# Side-chain changes in a minibinder against a LuxR-type protein

The target is an HTH luxR-type domain-containing protein from Enterobacteriaceae.

Target sequence: MAALIVTDNYFYLQGLLNIANDDYFVDWIDNVDSEFARFQCKRLSAEDYVIIHFSQIDKMLCAYRFYLSNSPAKVIVAPDAKFVSDVSDINNICFLSANASVKTVESILNLNKFKVRKRNLTEREEKIMALMLTGNVTHDVSEILGLSIKTVSLHKSNTSNKVGLLNNNTVTILKLMRFILPASGRNIAFI

Starting binder sequence: MSLGYGFFKRAVPYSARGHEPLIREFQAIEADYIAEGGEGNPSPKVRAKLFSLNEKVREAKRARN

Modelled complex:
């Protein structure tokens, strides 16, 4: 079993290499769509992982889309976010905190154990988050959807709980929604 | 400091546990990184020290197992 590490953060790479045992192949790639990246995808199987960490969300999205489409491996997104249990699985997107505990990372890399309760957003939660992602605040969303402010706030709270962010805020939730909303399988026209 | 640096700071001492000279070497390399500014990715000079340390830590892990 191998892990391909896709990151522009040298410390994150070296931290993972310190945890990984000698029986796993670990590569570093800092350029999506390179011939090297395509070659590495051919070496991966469904039993392998791709772990993606970039400081810039747009780079992380680009890498995510590439490896999801070009590799049979399980793709894990490692954002600068903290989750209650170090990991989250929402709309079938696997998240691992870039600051996860060493034991959580050791379990994934050495024991092939990515375990967390799978959660899915409801259609209403996705519509609300999609409107917020395009710049609408709670009041705007309530007016557009014909819902009370209290109802919109409740759906936001439920979404936050499903994502499982520790010390979360709207900025972090919205960054993650850039991965979560496209994965839903619902045809939501974003305004 | 990025969350990836925070993870790194915990991962190295965990992997090197029981090997005090390696932990001291790690702390010295951290001091070098801070001295060069302590922002973003480390310089090639610091990267070379980290590479050498990582190899020693991996050897220490194998000896423990």
């Amino acid at each position: 079993m191998a892990a391909l590490i896709v990151t522009d953060n040298y410390f994150y790479l070296q931290g993972l290499l310190n945890i990984a045992n000698d029986d796993y192949f670990v590569d570093w790639i800092d350029n999506v769509d390179s011939e090297f990246a395509r070659f590495q995808c051919k070496r991966l199987s469904a039993e392998d992982y791709v772990i993606i960490h970039f400081s810039q969300i747009d780079k992380m999205l680009c890498a995510y889309r590439f490896y999801l489409s070009n590799s049979p491996a399980k793709v894990i997104v490692a954002p600068d976010a903290k989750f209650v249990s170090d990991v989250s699985d929402i709309n079938n997107i696997c998240f691992l905190s870039a600051n996860a505990s060493v034991k959580t990372v050791e379990s994934i890399l050495n024991l092939n154990k990515f375990k967390v309760r799978k959660r899915n957003l409801t259609e209403r939660e996705e519509k609300i988050m999609a409107l917020m992602l395009t710049g609408n605040v709670t009041h705007d969303v309530s007016e557009i959807l014909g819902l009370s402010i209290k109802t919109v706030s409740l759906h936001k709270s439920n979404t936050s709980n499903k994502v499982g962010l520790l010390n979360n805020n709207t900025v972090t939730i919205l960054k993650l929604m850039r991965f979560i909303l496209p994965a839903s399988g619902r045809n939501i026209a974003f305004i | 400091m990025s969350l990836g640096y925070g993870f790194f700071k915990r991962a190295v001492p965990y992997s090197a546990r029981g090997h005090e000279p390696l932990i001291r070497e790690f702390q010295a390399i951290e001091a070098d990184y801070i001295a060069e500014g302590g922002e973003g990715n480390p310089s090639p000079k610091v990267r070379a020290k980290l590479f050498s340390l990582n190899e020693k830590v991996r050897e220490a892990k194998r000896a423990r197992n």

All structures and effects on binding described here come from computation, not from experiment.

## 1. L50F

The starting binder is our first baseline, the design to beat. Its L50, in helix 3, rests against target Y10 and F11. The L50F variant is predicted to bind no differently from the baseline. Phenylalanine meets the same rings, which suggests that either hydrophobic side chain can cover them. L50 stays.

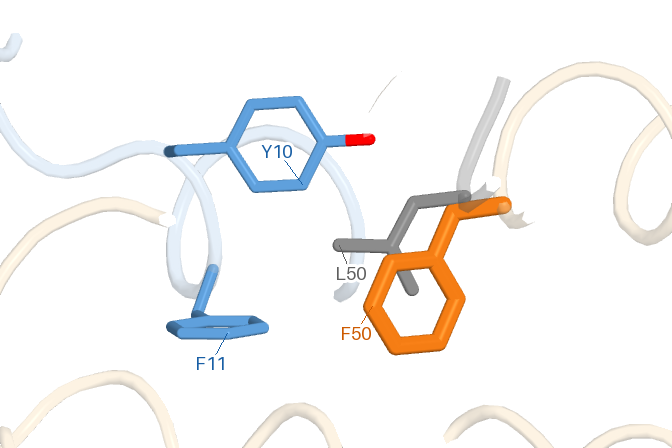
L50F beside target Y10 and F11, with the old side chain gray, the new one orange and target residues blue. Only one of the repeated predictions is pictured each time, with dashes for its possible hydrogen bonds; only those that persist from model to model count as bonds in the text.

## 2. P21A

The binder is changed by P21A, at a helix 2 position with no lasting target contact. What follows for predicted binding is no net effect. Alanine generally suits a helix better than proline, but it does not engage the target either, and P21 is kept.

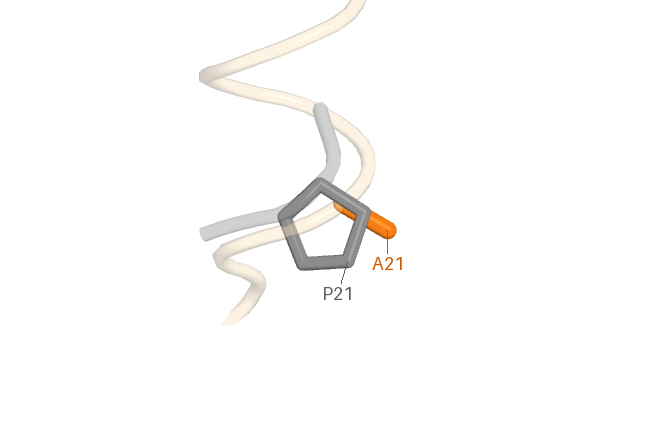
P21A, with no target residue near enough to draw.

## 3. F7L

Binder F7, in helix 1, nestles among target Y12, G15, L16, I19, V102 and V105, and its backbone hydrogen-bonds to target N99. Where F7L is made, predicted affinity is preserved. Leucine keeps only the contacts with Y12, G15 and L16, while its binder neighbours adjust theirs. It apparently fills enough of this hydrophobic pocket, but the baseline retains F7.

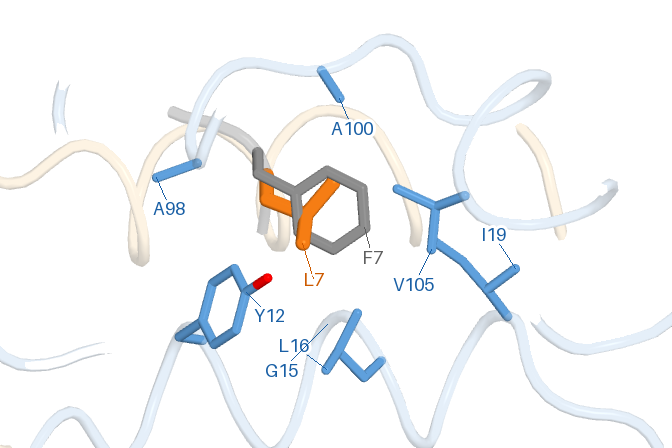
F7L among target Y12, G15, L16, I19 and V105.

## 4. F7A

The same pocket-filling phenylalanine now becomes alanine. Swapped into the baseline, F7A severely impairs modelled binding. Alanine only grazes target Y12 and A98, and binder L3 and R10 also lose contacts at target N99. Since leucine is tolerated, the likely requirement is hydrophobic bulk, which a methyl group cannot supply. The mutation is dropped.

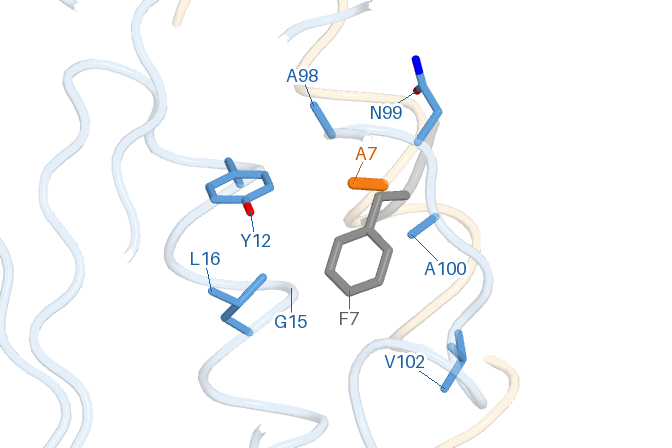
F7A with target Y12, G15, L16, A98, N99 and V102.

## 5. Y14L

Binder Y14, in helix 1, lies against target V102 and E106 and hydrogen-bonds to that glutamate. I'd call Y14L a loser for predicted binding. Leucine still reaches V102 but no longer touches E106. Tyrosine probably suits this spot because it offers both a ring for the valine and a hydroxyl for the carboxylate. Y14 stays.

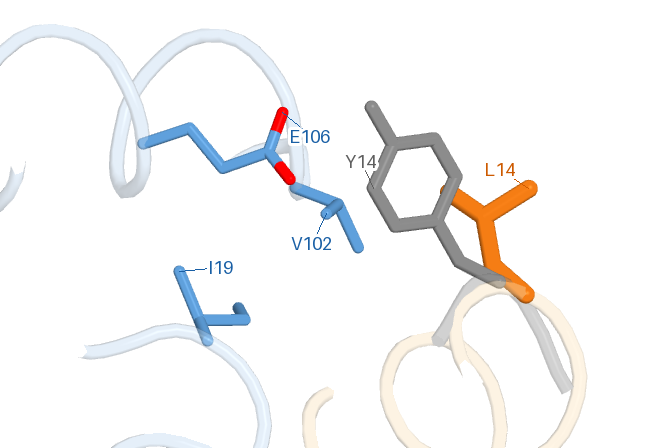
Y14L beside target I19, V102 and E106.

## 6. Y14I

Isoleucine now replaces the tyrosine that spans target V102 and E106. The Y14I variant is predicted to be a much weaker binder than the baseline. Like leucine, isoleucine keeps V102 and loses E106, so the contacts do not explain the larger penalty. Its β-branched shape may sit less comfortably in the helix. It too is set aside.

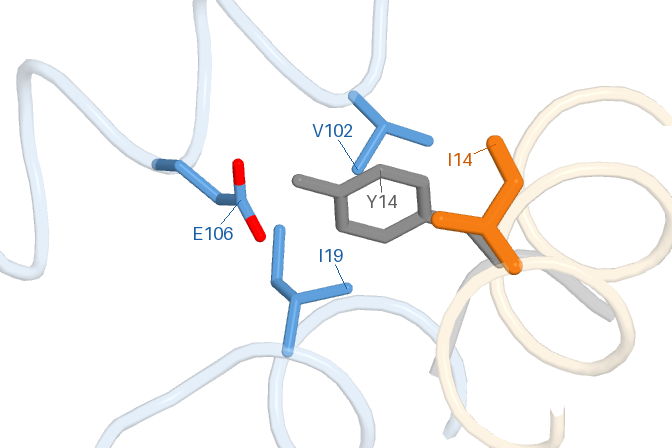
Y14I beside target I19, V102 and E106.

## 7. F8R

The binder is changed by F8R, at a helix 1 residue that leans on target F11 and Q14. What follows is a large predicted impairment. The variant cannot be placed reliably on the target, so its contacts are unknown. A plausible cause is the cost of burying a charge beside the target's F11 ring. F8 is retained.

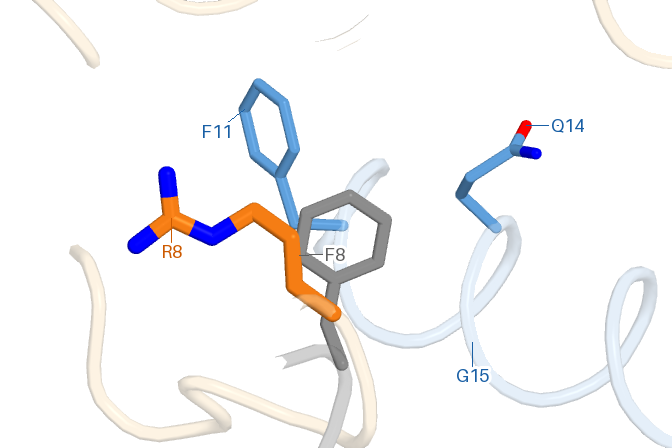
F8R with target F11, Q14 and G15.

## 8. F51D

Binder F51, in helix 3, only brushes target Y10. Where F51D is made, predicted affinity climbs. Aspartate hydrogen-bonds to Y10 through both its side chain and its backbone, while binder R47 gives up its backbone bond to that residue. The gain likely comes from trading an underused hydrophobic ring for a polar partner to the tyrosine. F51D joins the baseline.

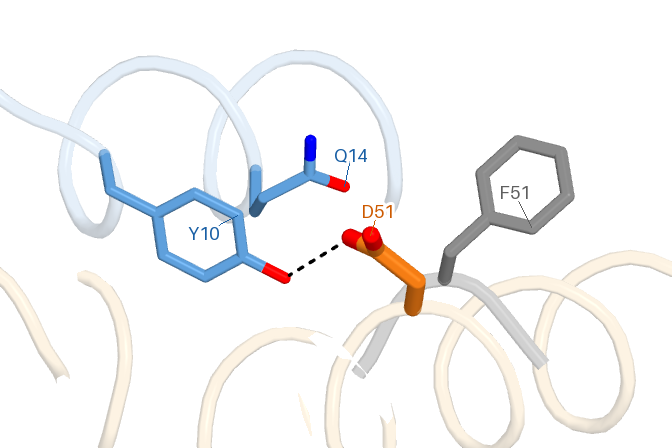
F51D beside target Y10 and Q14.

## 9. N54H

Binder N54, in helix 3, hydrogen-bonds to target Q14 and N18. Swapped into the new baseline, N54H does not appreciably alter computed binding. Histidine instead bonds to the backbone of target L17 and lies against L17 and N18. One set of interactions seems to compensate for the other, and N54 stays.

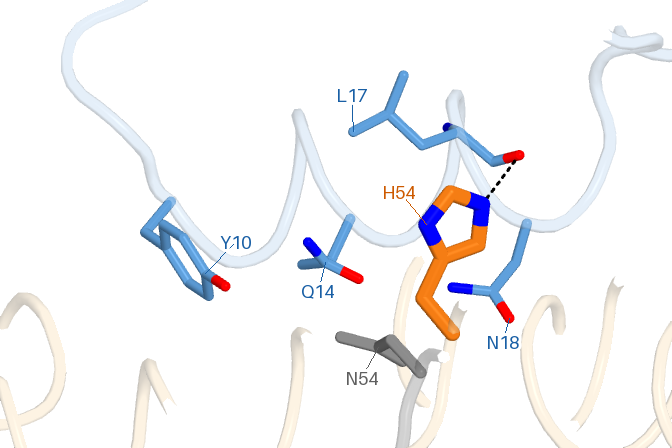
N54H with target Y10, Q14, L17 and N18.

## 10. P42A

Binder P42, in the loop between helices 2 and 3, sits against target Y10 and F11. I'd call P42A a setback for predicted binding. Alanine holds on to F11 but loses Y10. Proline's ring packs well on aromatic side chains and stiffens a loop, and either property may matter here. P42 is kept.

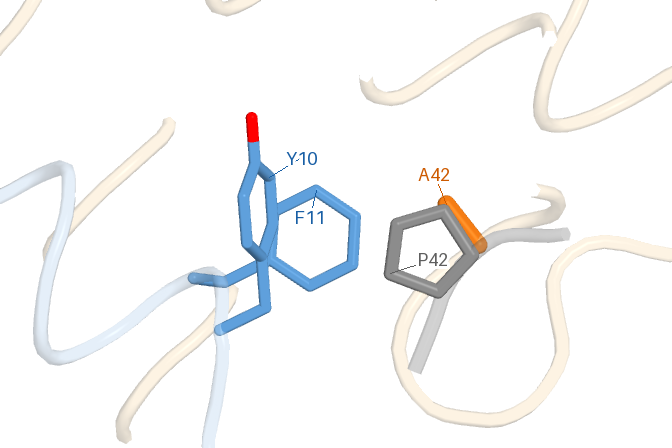
P42A beside target Y10 and F11.

## 11. S15A

Binder S15, in helix 1, touches target N18 and hydrogen-bonds to its backbone. The S15A variant is predicted to be a stronger binder than the baseline. Alanine keeps the packing without the bond. Binder Y14 now reaches target I19 and binder R58 gains contacts with target Q14 and L17, although binder L3 and F7 shed some packing. Alanine's preference for helices, or a closer fit, may outweigh the lost bond. The baseline becomes S15A+F51D.

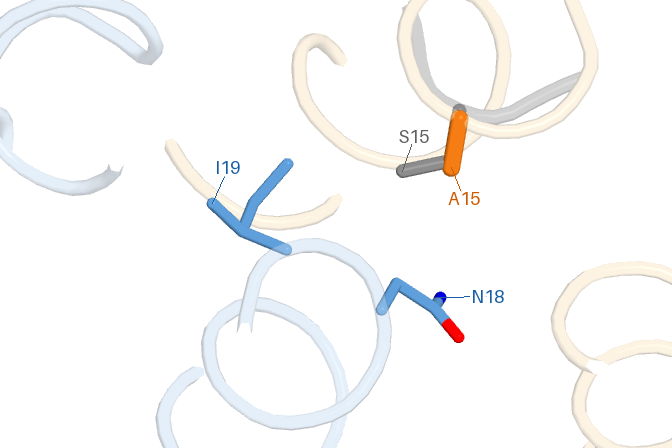
S15A beside target N18 and I19.

## 12. L50F with S15A+F51D

The updated binder is changed by L50F, where leucine still meets target Y10 and F11. What follows for predicted binding is again no net effect. Phenylalanine keeps both partners, and neighbouring binder D51 now also packs against Y10. Leucine appears large enough already, and it remains.

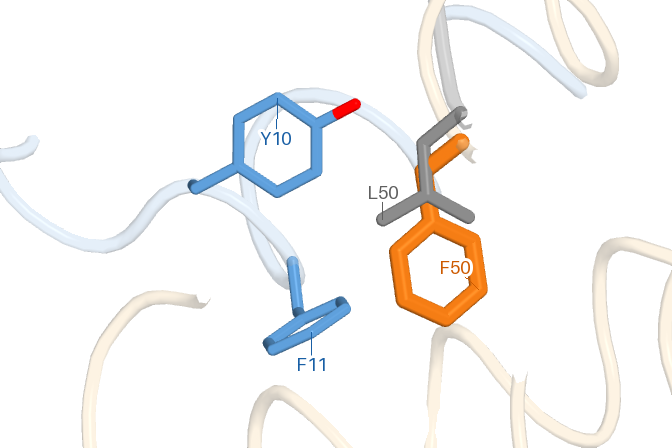
L50F with target Y10 and F11.

## 13. P13Y

Binder P13 lies in helix 1 but makes no persistent contact with the target. Where P13Y is made, expected affinity holds steady. Tyrosine finds no partner either, and contacts elsewhere show both gains and losses. A large side chain presumably adds little unless it reaches the target. The baseline is unchanged.

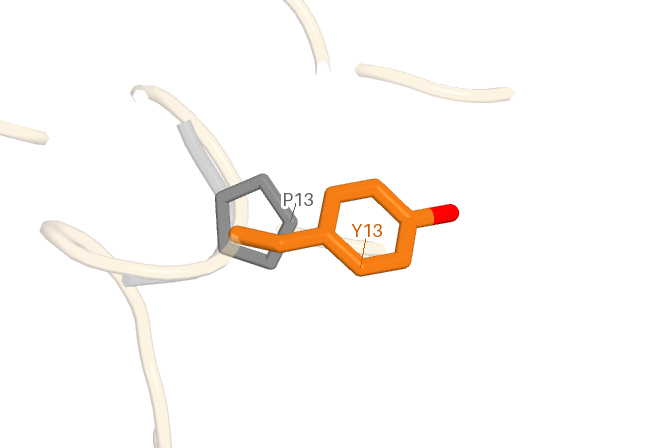
P13Y, with no target residue close enough to show.

## 14. F8M

We return to binder F8, which lies against target F11 and Q14. Swapped into the baseline, F8M leaves modelled binding about the same. Methionine touches both residues too. Taken with the arginine result, this suggests that the position needs nonpolar character but not necessarily a ring. F8 stays.

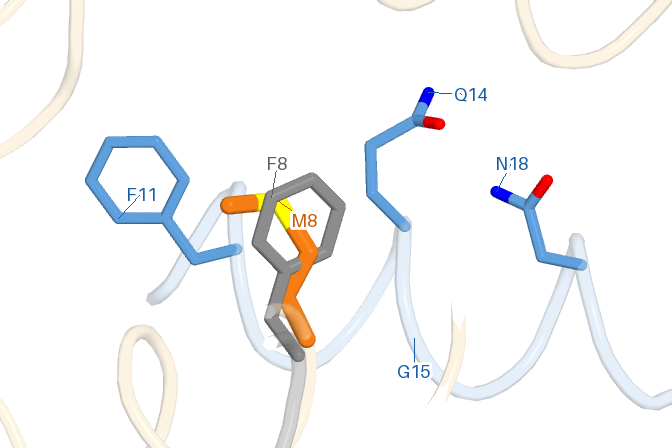
F8M with target F11, Q14, G15 and N18.

## 15. G40W

Binder G40, a loop residue, makes only glancing contact with target F11. I'd call G40W neutral for predicted binding. Tryptophan hydrogen-bonds to the side chain and backbone of target D8 and spreads over target D8, N9, H53, F54 and S55. These added contacts leave the flat result unexplained, though losing glycine's backbone freedom could offset them. G40 is kept.

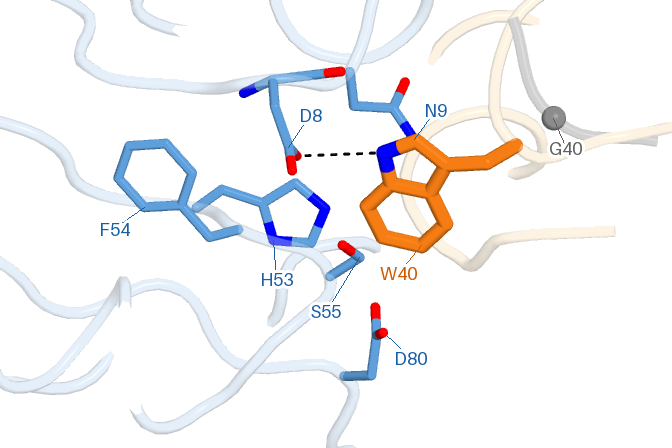
G40W with target D8, N9, H53, F54, S55 and D80.

## 16. Y33F

Binder Y33, in helix 2, rests on target F11. The Y33F variant is predicted to bind much as the baseline does. Phenylalanine preserves the contact, so the ring probably does the work and the hydroxyl is dispensable. The mutation is not carried forward.

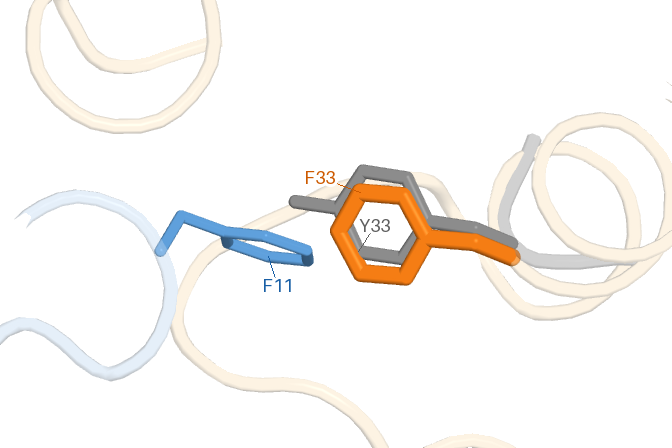
Y33F beside target F11.

## 17. P42D

The binder is changed by P42D, replacing the loop proline that meets target Y10 and F11. What follows is a severe loss of predicted binding. No dependable bound arrangement emerges, so there are no new contacts to read. Aspartate removes the proline ring, as alanine does, and its charge beside the aromatic patch may account for the greater damage. P42 stays.

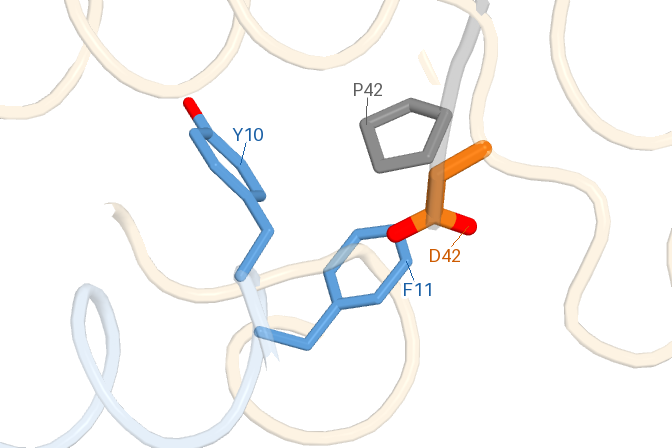
P42D laid onto the baseline's pose, beside target Y10 and F11.

## 18. V57A

Binder V57, in helix 3, just skims target N18. Where V57A is made, computed affinity is maintained. Alanine has no stable target contact, and nearby interactions shift, with binder N54 losing its bond to target Q14 and binder R58 gaining one to that residue's backbone. Valine seems to contribute little, and the baseline stands.

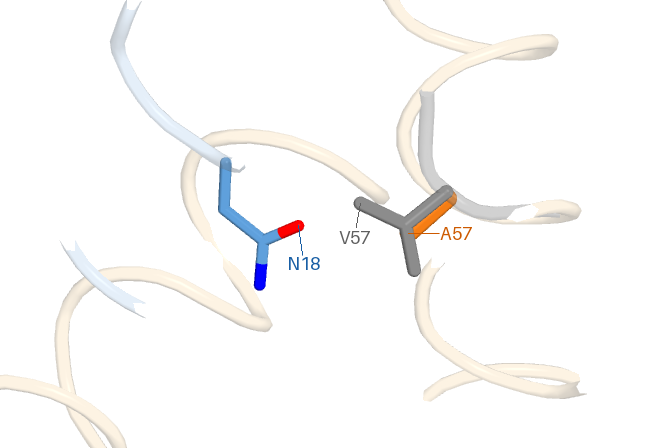
V57A beside target N18.

## The best design

The best design is S15A+F51D. It is predicted to bind far better than the starting binder, and its interface is modelled with confidence.

Final sequence: MSLGYGFFKRAVPYAARGHEPLIREFQAIEADYIAEGGEGNPSPKVRAKLDSLNEKVREAKRARN

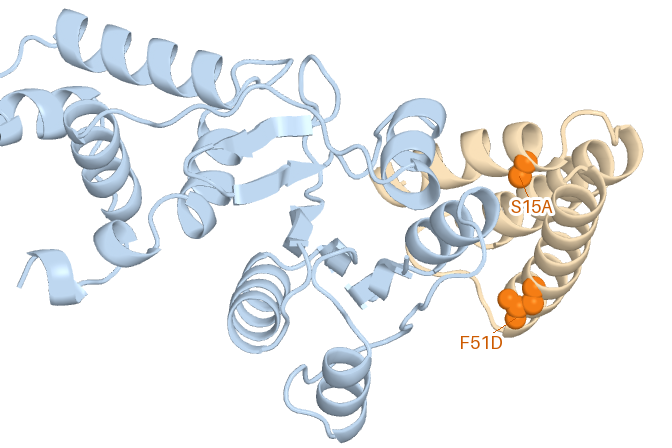
The whole final complex, with the target pale blue, the binder pale orange and the side chains changed by S15A+F51D as orange spheres.

## What this target wants from a binder

Along binder helix 1, the predictions favor sizeable hydrophobic side chains. Position 7 takes phenylalanine or leucine in the pocket around target Y12, G15 and L16, and position 8 takes phenylalanine or methionine against target F11 and Q14. Position 14 does best with tyrosine, which serves both target V102 and E106. At position 15, alanine is preferred to serine against target N18, even at the cost of a hydrogen bond.

Around target Y10 and F11, the predictions favor a nonpolar cover with a polar edge. The binder supplies proline at 42, leucine or phenylalanine at 50, and tyrosine or phenylalanine at 33, while aspartate at 51 hydrogen-bonds to the target tyrosine. Further along helix 3, binder N54, R58 and K61 form hydrogen bonds in the stretch from target Q14 to A20. Of these, only 54 is varied, and it accepts histidine.

The changes to avoid, by these predictions, are shrinking binder position 7 to alanine, putting leucine or isoleucine at 14, replacing proline 42, and bringing charge against the target's aromatic patch from positions 8 or 42. The mutations tried at binder positions 13, 21, 40 and 57 make little predicted difference, and G40W shows that a larger contact surface need not improve expected binding.